# Side-chain swaps in a minibinder against a DUF4298 domain-containing protein

The target was a DUF4298 domain-containing protein.

Target sequence: MEQLERIQKMEKHLNKYSQVLARAQEALAELERFQSDYIQLRDYYTGQEFFDDLEFSNGPDFPENIACGVLSEDAVYDLMGEHFETAINLLDLSSAMLKER

Starting binder sequence: SPKEKQLGRMKKMAADNIDMILKRIDELENDEISDPEINAAEIAVLKVILGGTISFFSDVNAKISAMMQ

Co-folded model of the target and the binder:
Amino acid sequence: MEQLERIQKMEKHLNKYSQVLARAQEALAELERFQSDYIQLRDYYTGQEFFDDLEFSNGPDFPENIACGVLSEDAVYDLMGEHFETAINLLDLSSAMLKER
Amino acid sequence: SPKEKQLGRMKKMAADNIDMILKRIDELENDEISDPEINAAEIAVLKVILGGTISFFSDVNAKISAMMQ
């Protein structure tokens, strides 16, 4: 009775954690793959082209039905903050996992 | 102006990031329970990141000062 319950509980832990780890590895691979895209976005926001495009978006030639949330005051700024915080959280998580190796 | 607003946001972001790093270093320095060697290694990495973030903060402040001239 107790041995069967323990085995079933540990089997559930194994299956759950294995699935969580596989999803995490997939997400981390995507982050690594798209780091260059993030860098382009960051450099755009902090460069002259962002201001030129913002001026164009306020002018008479700008189409009415084009999504341009990237030109907002805070969209890329908020993403940059999230990017930095995520990097610190990954460092902390990596440290925590290695402590329990 | 949009440039002034952006520099102000970048200054705030850098300051918030510095505070985040300092808070985490303080937590690790006060952790007497966990593995001290791993904590020391994480603190060392955080200090390198802190130095770069402070340098960026200084650069943004210099740009803001130049605009006020």
């Amino acid at each position: 009775m107790e041995q069967l319950e323990r085995i079933q509980k540990m089997e559930k832990h194994l299956n759950k954690y294995s699935q969580v780890l596989a999803r995490a590895q997939e997400a981390l691979a995507e982050l690594e793959r798209f780091q260059s895209d993030y860098i382009q976005l960051r450099d755009y926001y902090t460069g002259q082209e962002f201001f030129d495009d913002l001026e164009f978006s306020n002018g008479p030639d700008f189409p009415e039905n084009i999504a341009c949330g990237v030109l907002s005051e805070d969209a890329v700024y908020d993403l940059m903050g999230e990017h930095f915080e995520t990097a610190i959280n990954l460092l902390d998580l990596s440290s925590a996992m290695l402590k329990e190796r | 102006s949009p440039k002034e607003k952006q520099l102000g946001r970048m200054k705030k972001m850098a300051a918030d990031n510095i505070d985040m790093i300092l808070k985490r270093i303080d937590e690790l320095e006060n952790d007497e329970i966990s593995d001290p060697e791993i904590n020391a290694a994480e603190i060392a990495v955080l200090k390198v990141i802190l130095g770069g973030t402070i340098s960026f903060f200084s650069d943004v402040n210099a740009k803001i000062s130049a605009m006020m001239q």

All structures and binding outcomes described here were computed, not measured.

1. The bottom line on I38Q, in the binder's second helix, was poorer predicted binding. Neither this variant nor the starting design could be placed reliably on the target, so contacts offered no explanation. The starting design remained the current lead.

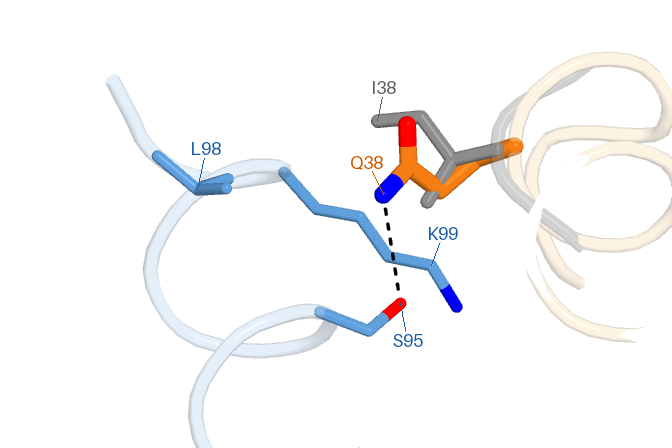
I38Q with target Ser95, Leu98 and Lys99, showing the old side chain in gray, the new one in orange and target residues in blue. In every panel, a dashed line is a polar contact in that particular model; the text counts only contacts that most of the models share.

2. Applied to this binder, P2N in the first helix and N39K in the second were predicted to be detrimental to binding. The binding geometry again stayed uncertain, leaving the cause unknown, and both swaps were dropped.

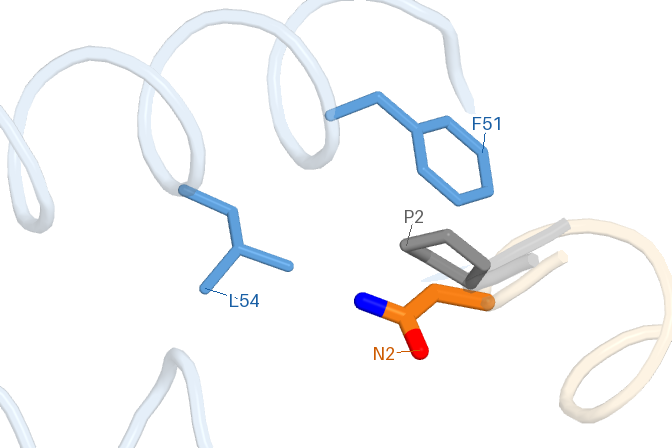
P2N with target Phe51 and Leu54.

3. N17Q and F56Y, one in each helix, rendered the binder more potent in the predictions. A credible complex emerged, in which binder Gln17 lay against target Phe84 while binder Tyr56 made no consistent contact. The longer glutamine may have reached the aromatic ring more easily, but neither swap was tested alone. This variant became the current lead.

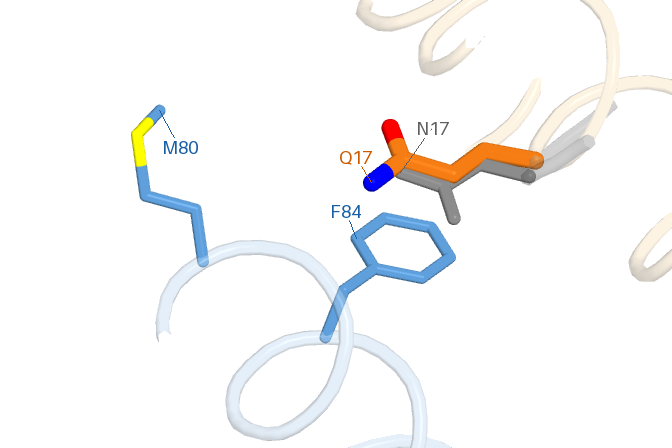
N17Q with target Met80 and Phe84.

4. Swapping in M13F and M20L left a weaker predicted binder with no reliable placement, and the pair was discarded. In the current lead's first helix, Met13 rested on target Tyr77 and Met80, and Met20 on target Phe84, Glu85 and Ile88. Flexible methionine may have fitted this largely hydrophobic surface better at one or both positions.

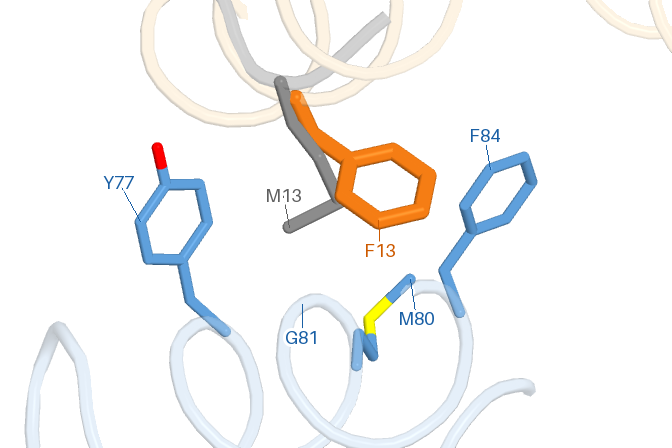
M13F with target Tyr77, Met80, Gly81 and Phe84.

5. The variant with M13L and I21Y was expected to bind more weakly than the current lead. Binder Met13 had contacted target Tyr77 and Met80, and binder Ile21 target Phe84, but the variant had no well-defined position. Branching at 13 or added bulk at 21 could have disturbed that packing. Neither swap was kept.

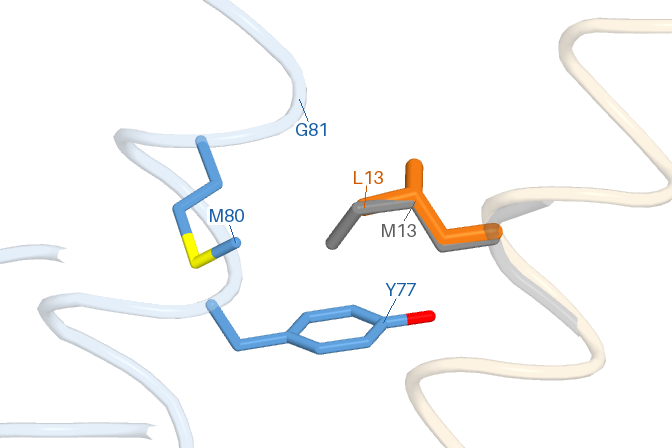
M13L, overlaid on the earlier design's pose, with target Tyr77, Met80 and Gly81.

6. After R9K and K12A, the binder was predicted to bind about as before. In the first helix, Lys9 preserved arginine's salt bridge to target Asp74 and its contacts with Tyr77, adding a hydrogen bond to the Glu73 backbone. Binder residue 12 only grazed target Tyr77 in either form. Either long cation therefore seemed adequate at position 9, and the current lead was retained.

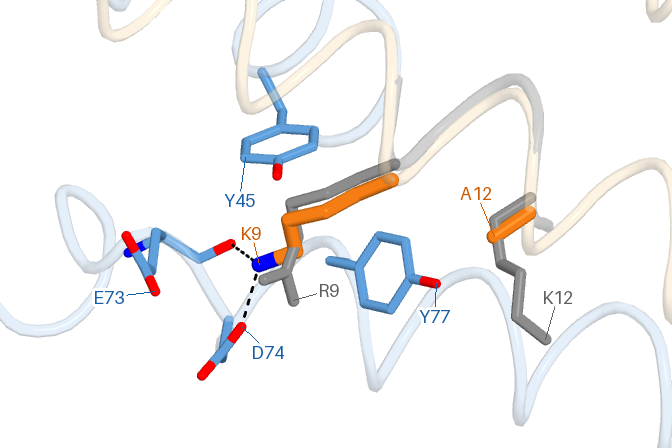
R9K and K12A with target Tyr45, Glu73, Asp74 and Tyr77.

7. For Q6N with R9E, the result was poorer predicted binding, with no dependable complex. Binder Gln6 had hydrogen-bonded to the backbone of target Tyr45 and packed against Tyr45 and Phe51. Asparagine may have been too short to do so, while glutamate at binder position 9 would have faced the like charge of target Asp74. Both swaps were dropped.

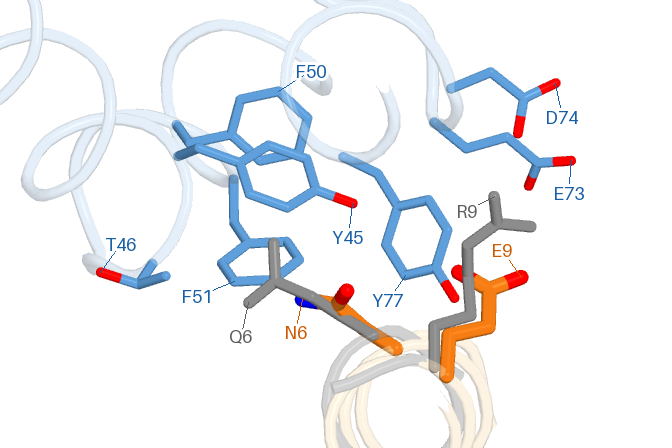
R9E and Q6N, overlaid on the earlier design's pose, with target Tyr45, Phe51, Glu73, Asp74 and Tyr77.

8. Applied to the current lead, M20D was predicted to be roughly neutral for binding. Binder Asp20 gave up methionine's packing on target Phe84, Glu85 and Ile88, while binder Arg24 shifted its packing from target Asp92 to Ile88. Met20 thus appeared dispensable, perhaps because the arginine compensated. The swap was not carried forward.

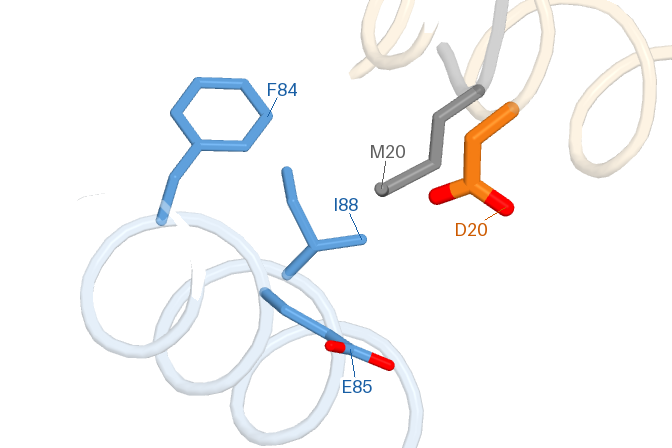
M20D with target Phe84, Glu85 and Ile88.

9. N39D and E42H rendered the binder far more potent in the model. In the second helix, Glu42 had sat close to the like charge of target Asp92. His42 instead packed against and hydrogen-bonded to target Asp92 and Ser95, while still touching Leu91, plausibly turning repulsion into attraction. Binder Asp39 formed a salt bridge with target Lys99 where asparagine had made a hydrogen bond. This round alone could not divide the credit, and both swaps entered the current lead.

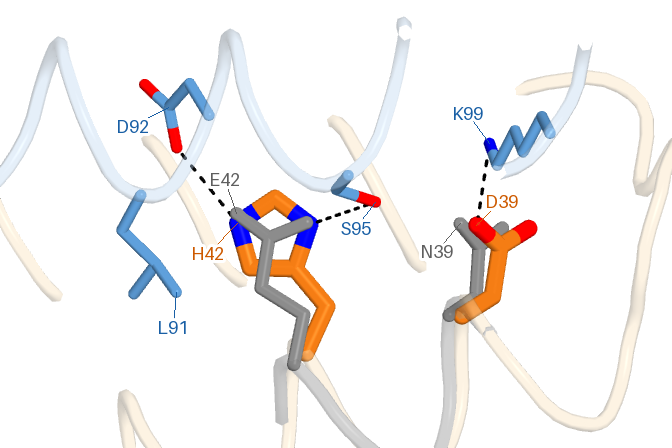
E42H and N39D with target Leu91, Asp92, Ser95 and Lys99.

10. Swapping in D26E and S34D left an about equally good predicted binder. Binder residue 26, in the first helix, had no lasting target contact in either form. In the binder's loop, Ser34 had only brushed target Lys99, and Asp34 did not engage it. Both positions seemed peripheral, and the current lead stood.

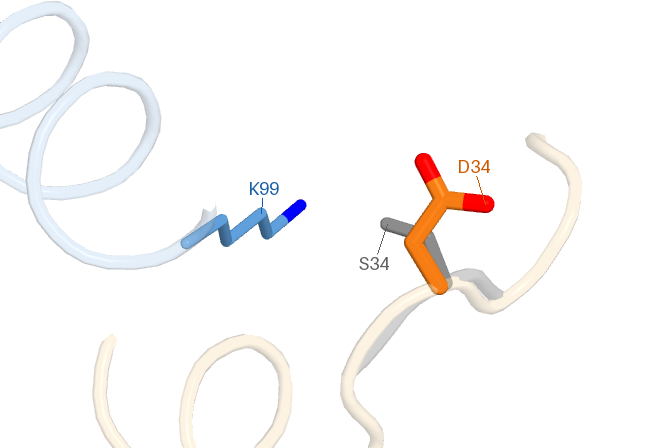
S34D with target Lys99.

11. The variant with R9H and M20K was expected to bind far more weakly than the current lead, and was set aside. Binder His9 hydrogen-bonded to target Tyr45 but lacked arginine's salt bridge to Asp74. Binder Lys20 paired with target Glu85 but left Phe84 and Ile88, and binder Arg24 lost its hold on target Ile88 and Asn89. The new polar contacts apparently could not offset these losses, though either swap might have been responsible.

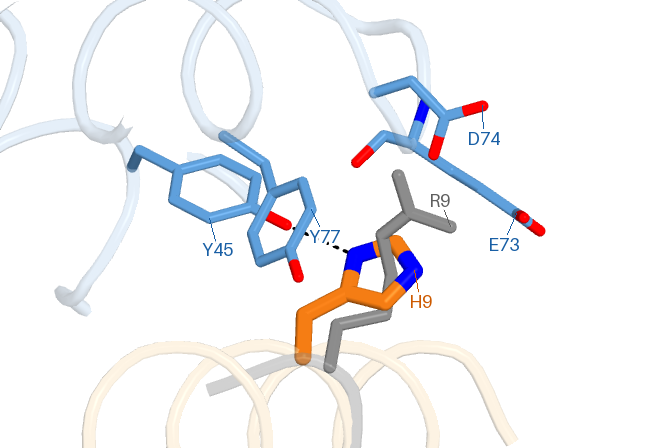
R9H with target Tyr45, Glu73, Asp74 and Tyr77.

12. After R24Q, the binder was predicted to bind far more loosely. From the first helix, Arg24 had packed against target Ile88, hydrogen-bonded to Asn89 and formed a salt bridge with Asp92. Gln24 scarcely reached Ile88, and binder His42 also lost its hydrogen bond to target Asp92. This single swap suggested that arginine's reach and charge mattered here, and Arg24 was retained.

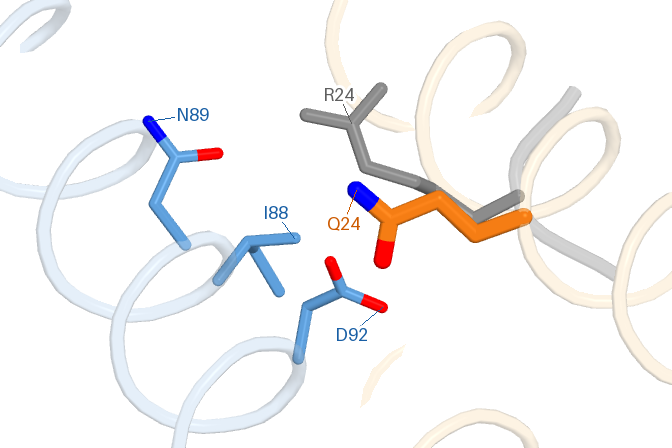
R24Q with target Ile88, Asn89 and Asp92.

13. The bottom line on M13W with H42E was much poorer predicted binding. Binder Glu42 again placed a negative charge beside target Asp92, a plausible cause. Binder Trp13 extended methionine's contacts to target Gly81 and Phe84, yet binder Met20 and Arg24 both came off target Ile88. The tryptophan's own effect remained unresolved, and neither swap was kept.

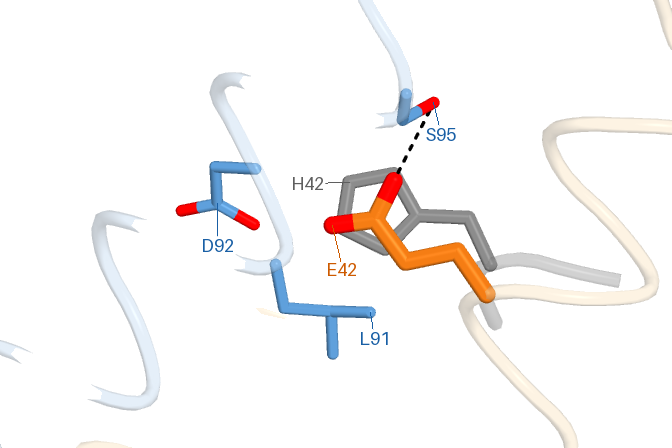
H42E with target Leu91, Asp92 and Ser95.

14. Applied to this binder, D39N was predicted to be strongly beneficial for binding, and it joined the current lead. Binder Asn39 traded the salt bridge with target Lys99 for a hydrogen bond, which did not by itself explain the gain. Farther away, binder Gln6 and Arg9 gained hydrogen bonds to target Tyr45, although Arg9 released target Asp74. Because this reversal left E42H as the only difference from the round 3 design, it identified histidine as the source of the improvement in round 9.

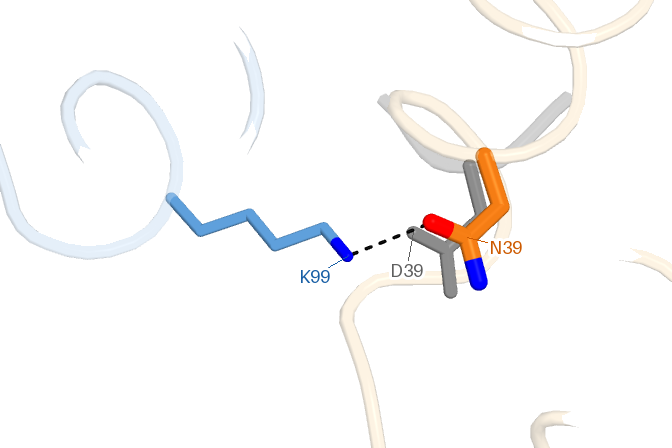
D39N with target Lys99.

15. K12M and M67S rendered the binder far less potent in the predictions, and were discarded. Near the end of the second helix, Met67 had covered target Gly47, Gln48 and Phe51, whereas the small, polar serine made no persistent contact. Binder residue 12 still only skimmed target Tyr77, so lost methionine packing was the likelier, though unproven, cause.

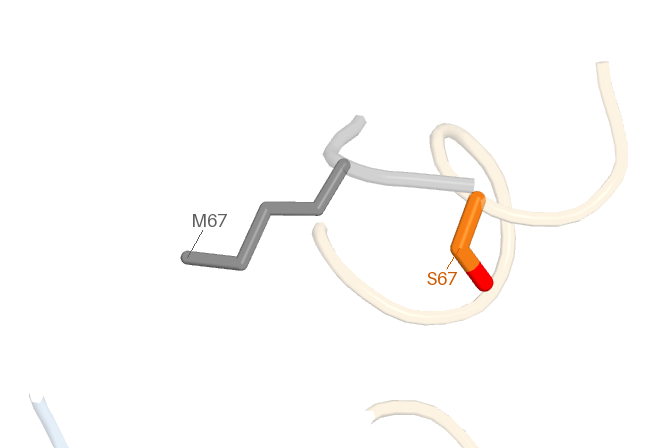
M67S, with the old binder overlaid on the new pose and no target residue near enough to draw.

16. Swapping in K3R left a much weaker predicted binder. Near the start of the first helix, Arg3 kept lysine's contact with target Phe51 and added hydrogen bonds to the backbone of Thr46 and Gly47. However, binder Pro2 left target Leu54, and binder Gln6 and Arg9 lost hydrogen bonds to target Tyr45. The larger side chain may have displaced this end of the helix, and Lys3 stayed.

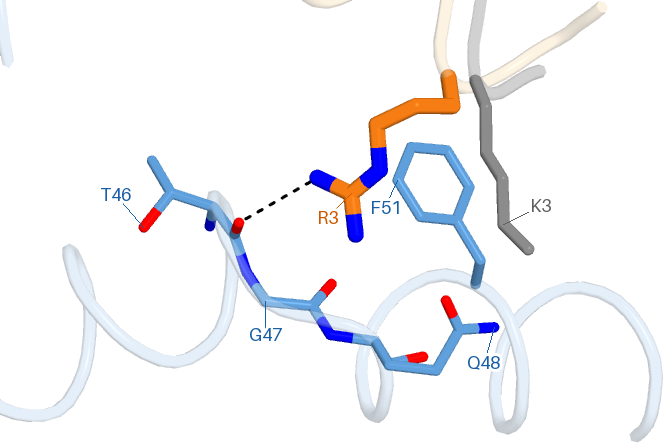
K3R with target Thr46, Gly47, Gln48 and Phe51.

17. The variant with M10V and I38E was expected to bind far more weakly than the current lead. Binder Val10, in the first helix, fell short of target Tyr45, which methionine had reached. Binder Glu38 gained a salt bridge to target Arg101 but left Ser95, and binder loop residues Asp31, Ser34 and Asp35 lost contacts with target Lys99. These losses probably outweighed the new charge pair, and both swaps were dropped.

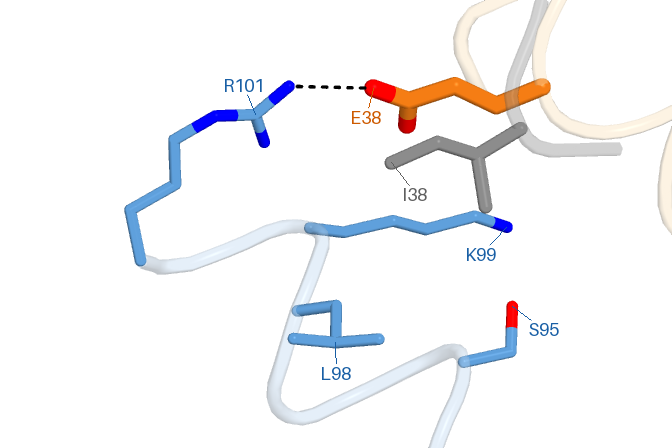
I38E with target Ser95, Leu98, Lys99 and Arg101.

18. After Q17N and Y56F, the binder was predicted to bind far more loosely. Binder Asn17 still touched target Phe84, but Phe56 lacked the contact with target Arg42 that Tyr56 had by then acquired. Binder Gln6, Arg9 and Met10 also lost contacts with target Tyr45. This supported the pair introduced in round 3 without separating its members, and the current lead was unchanged.

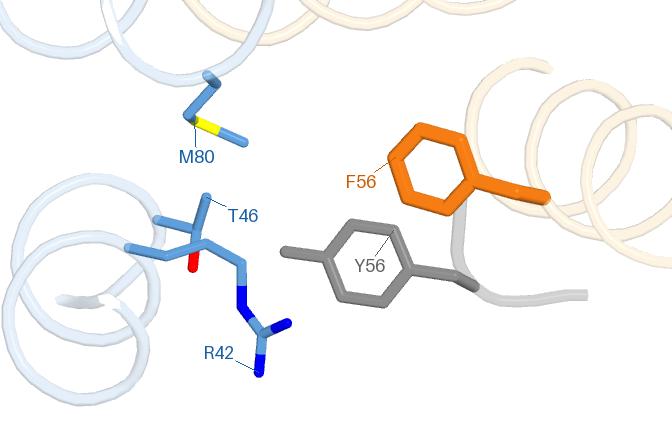
Y56F with target Arg42, Thr46 and Met80.

19. For M13T with I38Q, the result was much poorer predicted binding. Binder Thr13 hardly reached target Tyr77 and Met80. Binder Gln38 replaced isoleucine's packing on target Ser95 with a hydrogen bond to its backbone, and binder Asp31 and Asp35 disengaged from target Lys99. Reduced hydrophobic packing at either position could have accounted for the result, and neither swap was kept.

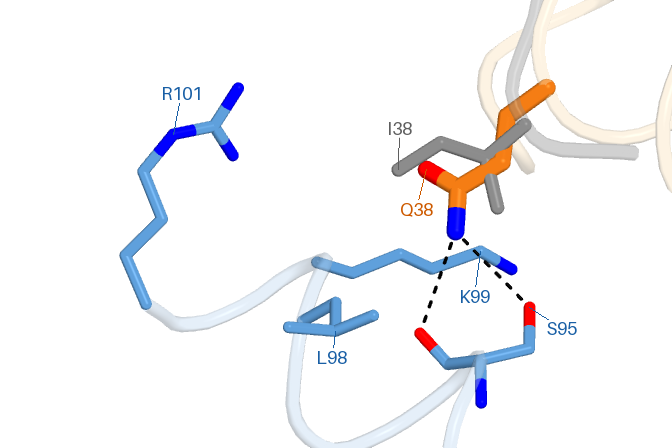
I38Q with target Ser95, Leu98, Lys99 and Arg101.

The best design overall came from round 14 and carried N17Q, E42H and F56Y. It had a confidently modelled interface and was predicted to bind far better than the starting design.

Final binder sequence: SPKEKQLGRMKKMAADQIDMILKRIDELENDEISDPEINAAHIAVLKVILGGTISYFSDVNAKISAMMQ

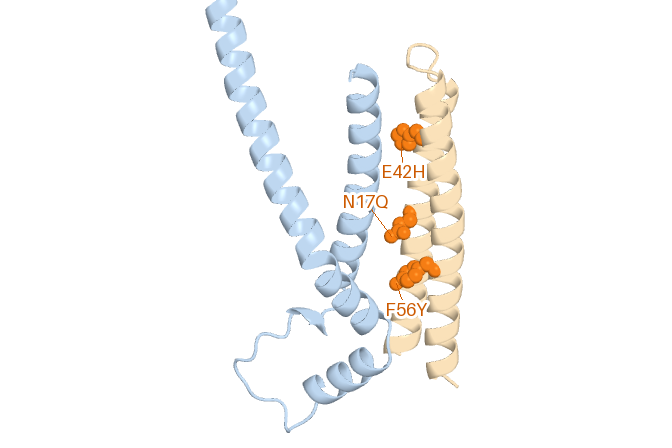
The final complex, with the target in pale blue, the binder in pale orange and side chains that differ from the start as orange spheres.

Around target Asp92, the predictions favored a long cation at binder position 24 and a hydrogen-bonding histidine at 42. They also preferred neutral Asn39 to aspartate opposite target Lys99, and Lys3 to arginine beside target Phe51. Each of these preferences rested on designs differing at a single position.

Paired swaps gave less direct support for flexible hydrophobic side chains at binder Met10, Met13 and Met67, facing target Tyr45, Tyr77 and Phe51 respectively, and for isoleucine at binder positions 21 and 38. They likewise favored binder Gln6, arginine or lysine at 9, and Gln17 together with Tyr56. Binder positions 12, 20, 26 and 34 each tolerated at least one substitution.

The predictions argued against placing acidic side chains near target Asp74 or Asp92, shortening well-packed hydrophobic residues, and adding a salt bridge or hydrogen bond at the expense of neighboring contacts.